Client: The site on this DUF523 domain-containing protein from Bacillota is mostly loops, where a tryptophan and several prolines lie among charged side chains. How does a nanobody cover the greasy parts while accommodating the charges?

The target: MLRRKKIIYTAHCVLNQNAVIRDWERAQGAFNSILKVLLDKNISIVQLPCPEFTFLGESRPPMTKKEYDTLEYRSICRKLATGVVHQMKEYLNNSYEIIGLLGIGGSPSCDTLGEKGVFIEELVNLMSAENIHLDYFDIPEHYIEGENEEVLKDLRSFILD

The starting nanobody: EVQLVESGGGLVQAGGSLRLSCAASGFTFSDDLMGWYRQAPGKQRVVVASISPGGGTYYPDSVKGRFTISRDNAKNTVYLQMNSLKPEDTAVYYCAKISFKSDDGASHWGQGTQVTVSS

Computed backbone of the complex, before any changes:
């Protein structure tokens, strides 16, 4: 049956390195090796919106979590997260397996396992209100496409659990 | 323990150049964002350059085109080349291990090195 009902959510930049801080790209286009690990297991990828790009645009400076932690940015993050959670509910109500969510280690918006980023905090709050709980994996800040086999090994272990 | 030790500061005439160095230890240097900040008397400490593990850089408009950050991962050292120096560049310059989750932008700081630009 082609509809395997297995999906994973990823931070926006995993599939789109054109949205990161200018000149801080870690791949041309996407993290192809990360995607290959997922796609080889026939896991569909659902891309999250990029809250920083939405809020400050393409040429934004690097900023800290404290600098992002404003009522205005949290409102944008919550609006985006509401759409994501509505989608998650539909998948779960139809017996889909959400393998987890891939974040970005050290990100002021998208870190999931360390001190959570602002967008992830808003998303998790809305998920918790809907009794949705996921497993998380963070792509480390030092990851460079094509150079970090250890990260890929860890990701393979994550999706088998 | 993380240690950051700056060197290369001093007195220089306007229009001159200086190269700052920062020797790092106590962490996996090649994995981390590094940067240079400065603090002029009575002012807040502000970023003047940052460099990602992959070599991507950032500069505020006040120094762009005049300052160049670089890193040598084999020597665990980050550099700041400062050209066309102006009296308003006079400050204590700090090496930093950058963390975007820290309130002031860094998890660790060096002790600083004085740069004085005379007219």
């Amino acid at each position: 049956m082609l509809r395997r009902k297995k999906i994973i959510y990823t931070a926006h930049c995993v599939l789109n390195q054109n949205a990161v801080i200018r000149d801080w790209e870690r791949a041309q286009g996407a993290f192809n090796s990360i995607l290959k690990v997922l796609l080889d297991k026939n896991i569909s990828i659902v891309q999250l919106p990029c809250p920083e790009f939405t809020f400050l645009g393409e040429s934004r400076p690097p900023m800290t979590k404290k600098e992002y932690d404003t009522l205005e940015y949290r409102s944008i993050c919550r609006k985006l997260a509401t759409g994501v959670v509505h989608q998650m509910k539909e998948y779960l109500n139809n017996s889909y397996e959400i393998i987890g969510l891939l974040g970005i280690g050290g990100s002021p918006s998208c870190d999931t396992l360390g001190e959570k980023g602002v967008f992830i905090e808003e998303l998790v709050n809305l998920m918790s209100a809907e009794n949705i709980h996921l497993d998380y994996f963070d792509i480390p800040e030092h990851y460079i496409e094509g150079e970090n086999e250890e990260v890929l090994k860890d990701l393979r272990s994550f999706i088998l659990d | 323990e993380v240690q950051l030790v700056e060197s290369g500061g001093g007195l220089v005439q306007a229009g001159g150049s200086l190269r700052l160095s920062c020797a790092a230890s106590g962490f996996t240097f090649s994995d981390d964002l590094m940067g240079w900040y400065r603090q002029a008397p009575g002012k807040q400490r502000v970023v003047v350059a940052s460099i990602s593990p992959g070599g991507g850089t950032y500069y505020p408009d006040s120094v762009k085109g005049r300052f160049t950050i670089s890193r040598d991962n084999a020597k665990n050292t980050v550099y700041l080349q400062m050209n066309s120096l102006k009296p308003e560049d006079t400050a204590v310059y700090y090496c930093a291990k950058i963390s975007f989750k820290s309130d002031d932008g860094a998890s660790h700081w060096g002790q600083g090195t004085q740069v004085t630009v005379s007219s």

Consultant: We can compare substitutions one at a time, each made on the current lead, meaning the best design so far. Every structure and effect described here is computed, not measured. Numbering is sequential along each chain and follows no antibody scheme.

Client: What does Y58V do in the binder's CDR2?

Consultant: It is predicted to diminish binding sharply. Y58 rests against the target's P61 and P62, and aromatic faces pair well with proline rings. Valine probably cannot reach them, though the variant has no reliable pose to confirm this.

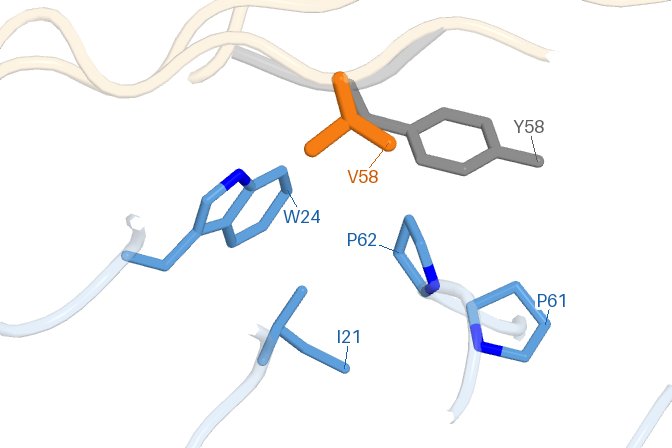
Y58V laid onto the earlier design's pose, with the old side chain in gray, the new one in orange and target residues I21, W24, P61 and P62 in blue. These views use one predicted model apiece and draw its polar contacts as dashes; the text goes by what most predictions agree on, which may be fewer bonds.

Client: And F100Y, in CDR3?

Consultant: Predicted affinity is far lower. F100 nestles among the target's W24, P62, M63, T64 and P108, while its backbone hydrogen-bonds to that of K65. The variant cannot be placed with confidence, but the added hydroxyl may lack room or a polar partner.

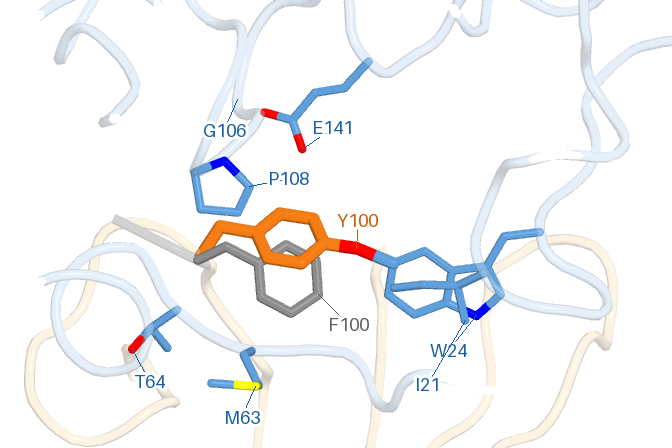
F100Y, with target residues including W24, M63, T64 and P108.

Client: How does K101N fare next door?

Consultant: It is predicted to bind worse. K101 lies against the target's G106, forms a salt bridge with D111 and hydrogen-bonds to the backbone of E115. Asparagine is shorter and neutral, so it plausibly gives these up, although its pose is uncertain.

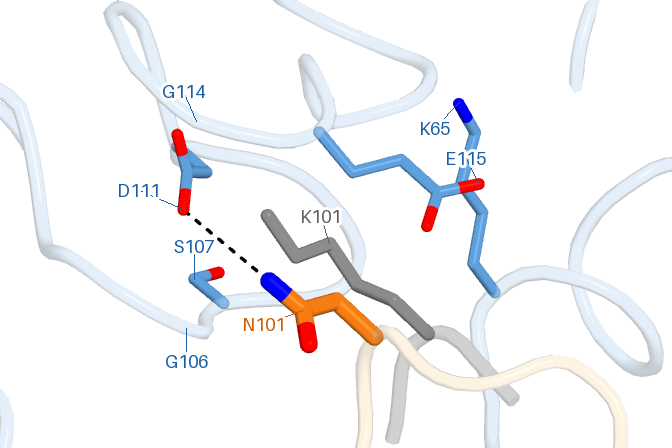
K101N, with target residues including G106, D111 and E115.

Client: What about K101L?

Consultant: This is predicted to boost binding greatly, and it becomes the current lead. Leucine gives up the salt bridge and hydrogen bond but packs against the target's K65, G106 and D111. I infer that this spot suits an aliphatic chain, which lysine offers only with a charge that is costly to bury near the target's K65, and which asparagine largely lacks.

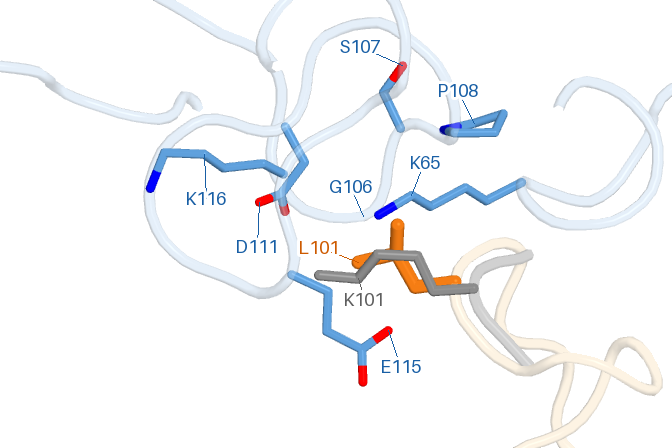
K101L, with target residues including K65, G106 and D111.

Client: Does S102T, further along CDR3, matter?

Consultant: Predicted affinity is essentially unchanged, so serine stays. Either side chain only grazes the target's T64. The binder's L101 gains contact with the target's E115, to no evident benefit.

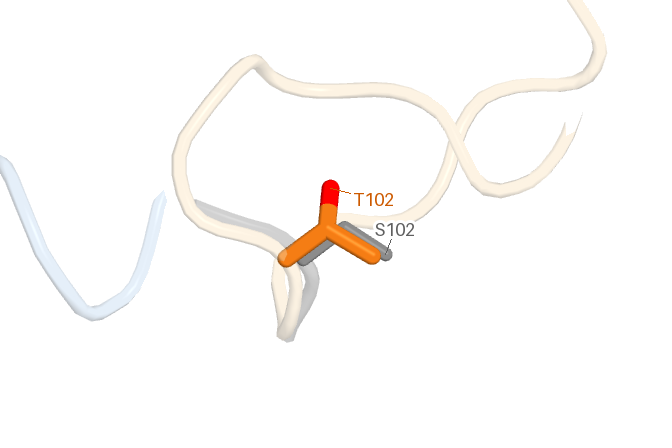
S102T, with no target residue close enough to be drawn.

Client: Back in CDR2, what comes of Y58L?

Consultant: It is predicted to destabilize the complex severely, and no dependable pose emerges. Leucine is larger than valine and still hydrophobic, so greasiness alone seems unable to replace tyrosine's flat ring against the target's prolines.

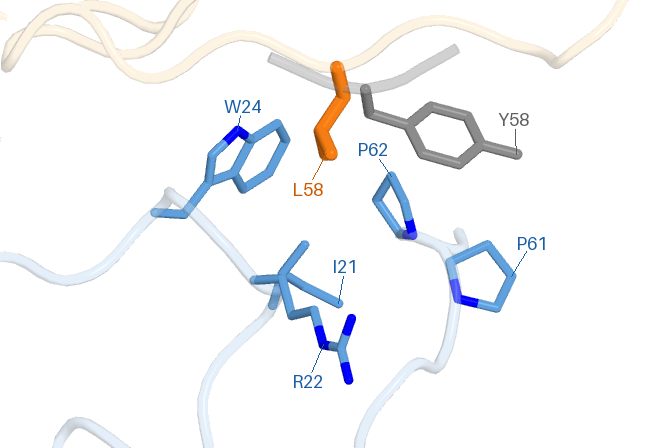
Y58L, with target residues including W24, P61 and P62.

Client: And Y58G?

Consultant: That variant is predicted to bind far worse than the current lead. Its placement is unresolved, but glycine leaves no side chain to cover the target's P61 and P62, and it may also loosen the binder's backbone.

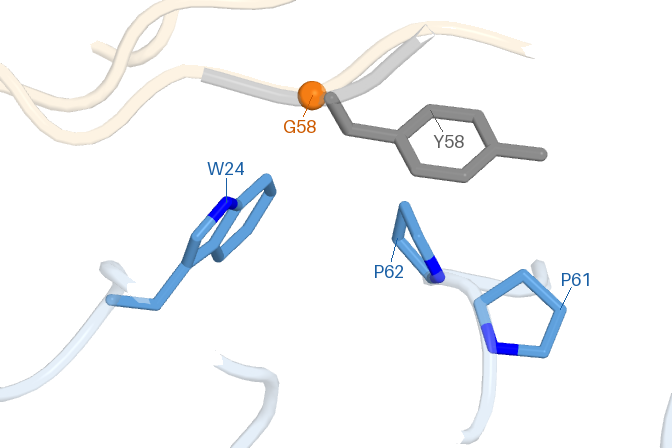
Y58G, with target residues W24, P61 and P62.

Client: What happens with L101Y in CDR3?

Consultant: Predicted affinity is much lower. Leucine fits against the target's K65, G106 and D111, where a long, rigid ring may be too bulky. Without a trustworthy pose, that remains an inference.

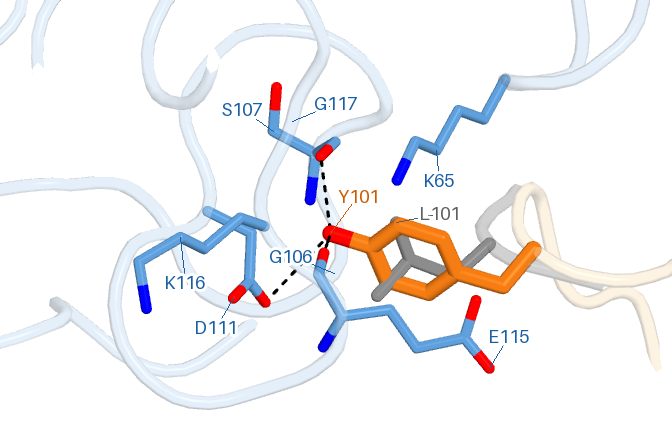
L101Y, with target residues including K65, G106 and D111.

Client: How about L33W in CDR1?

Consultant: It is predicted to diminish binding. Tryptophan keeps leucine's contact with the target's W24 and reaches E141, but the binder's F100 loses its packing against the target's M63 and T64. The extra bulk seems to unseat CDR3.

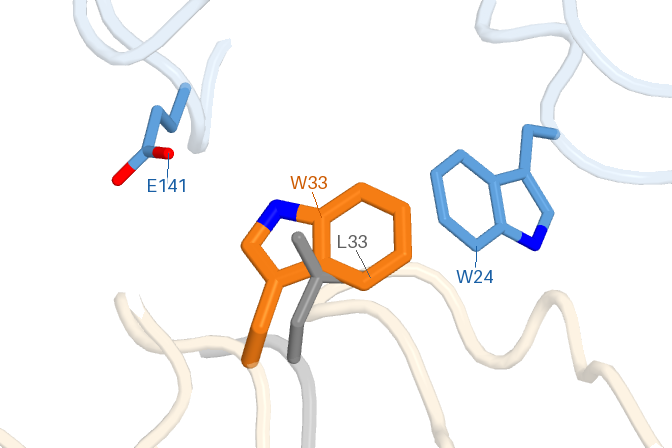
L33W, with target residues W24 and E141.

Client: What does D31R do in the same loop?

Consultant: It is predicted to stabilize the complex, and it joins K101L in the current lead. Arginine still leans on the target's H142 and adds a salt bridge to E147. Elsewhere, the binder's S50 meets the target's W24, and its L101 meets the target's E115. Charge, reach or these small shifts could each contribute.

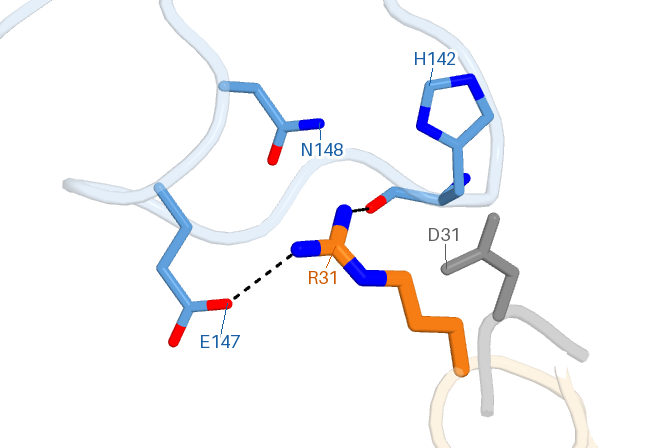
D31R, with target residues H142, E147 and N148.

Client: And F100L in CDR3?

Consultant: It is predicted to bind much worse. Leucine keeps the backbone hydrogen bond to the target's K65 and still touches T64 and P108, but loses W24, P62 and M63. The target's W24 also loses its packing with the binder's S50 and its hydrogen bond to the backbone of the binder's G56. The phenyl ring apparently spans a gap that leucine cannot.

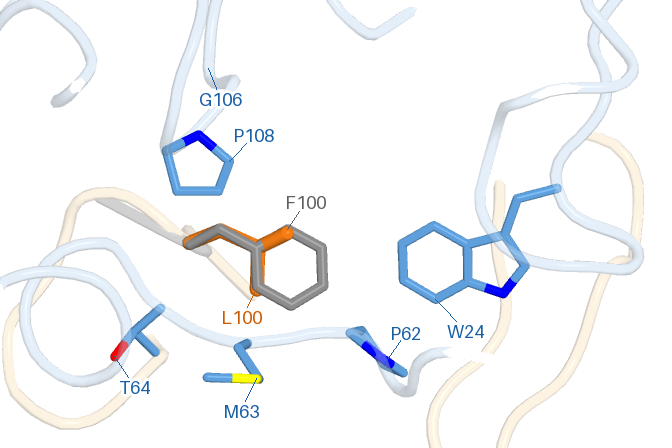
F100L, with target residues including W24, P62, T64 and P108.

Client: What is the effect of S52I in CDR2?

Consultant: Predicted affinity is higher, so it is carried into the current lead. Both residues touch the target's W24, but isoleucine probably covers more of the ring. The backbone hydrogen bond to that tryptophan moves from the binder's G56 to T57. The binder's R31 trades the target's E147 for E150, its L33 gains the target's E141, and its L101 leaves the target's E115.

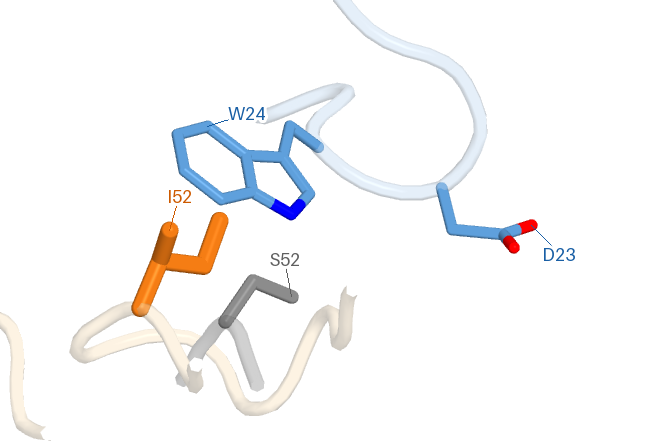
S52I, with target residues D23 and W24.

Client: And G56M, also in CDR2?

Consultant: This substitution is predicted to destabilize the complex. Glycine only brushes the target's D23 and W24, whereas methionine presses against them, and the binder's L33 loses contact with that tryptophan. The new packing may displace better packing, or the loop may need glycine's flexibility.

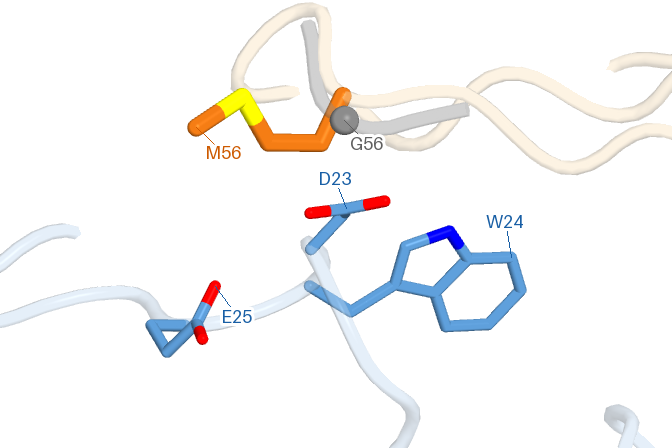
G56M, with target residues D23, W24 and E25.

Client: What about reversing the charge in CDR1 with R31E?

Consultant: It is predicted to bind about as well, so arginine stays. The salt bridge to the target's E150 disappears while the contact with H142 persists. Positive charge therefore looks dispensable, and arginine's earlier advantage over aspartate may owe more to length.

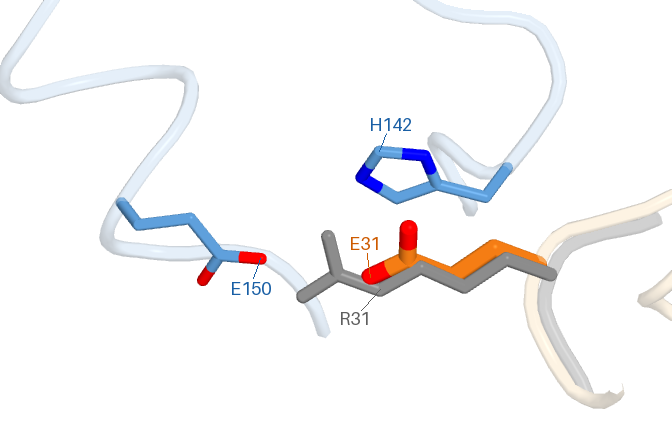
R31E, with target residues H142 and E150.

Client: How does I52R fare in CDR2?

Consultant: Predicted affinity holds about level, and isoleucine is kept. Arginine still lies against the target's W24 and adds a hydrogen bond to the backbone of E141, but it comes close to the target's positive R26. Those effects may cancel, with arginine's hydrocarbon stem standing in for isoleucine.

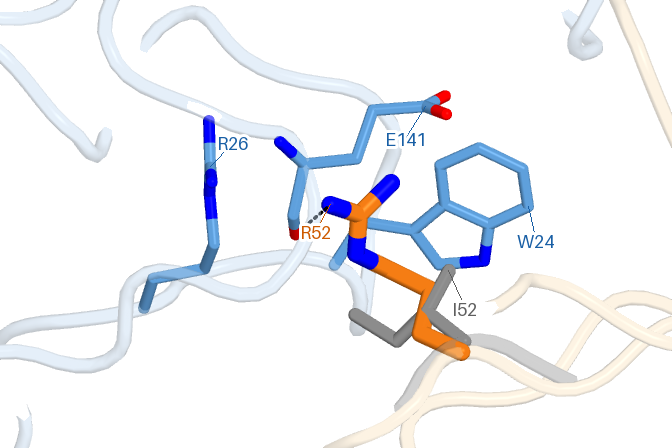
I52R, with target residues W24, R26 and E141.

Client: Which design comes out best overall?

Consultant: The D31R/S52I/K101L variant, which is predicted to bind far better than the start and has a confidently modelled interface.

Its sequence: EVQLVESGGGLVQAGGSLRLSCAASGFTFSRDLMGWYRQAPGKQRVVVASIIPGGGTYYPDSVKGRFTISRDNAKNTVYLQMNSLKPEDTAVYYCAKISFLSDDGASHWGQGTQVTVSS

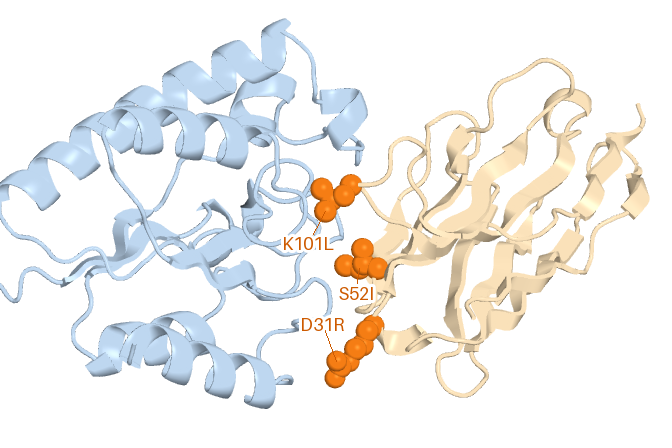
The whole final complex, with the target in pale blue, the binder in pale orange and the D31R/S52I/K101L side chains as orange spheres.

Client: So what does this target want from a binder?

Consultant: The predictions favor aromatic anchors on the binder: Y58 against the target's P61 and P62, and F100 among its W24, P62, T64 and P108. At binder position 101 they favor a medium aliphatic side chain, even over a salt bridge. The target's W24 is best flanked by leucine at binder position 33 and something larger than serine at 52, either isoleucine or arginine. At binder position 31, a long side chain of either charge serves against the target's H142, while 102 accepts serine or threonine.

They disfavor replacing either anchor with a smaller, nonaromatic residue, adding a hydroxyl at 100, placing asparagine or tyrosine at 101, and adding bulk at 33 or 56. Although the site carries many charges, predicted binding depends more on well-fitted nonpolar surface than on pairing them.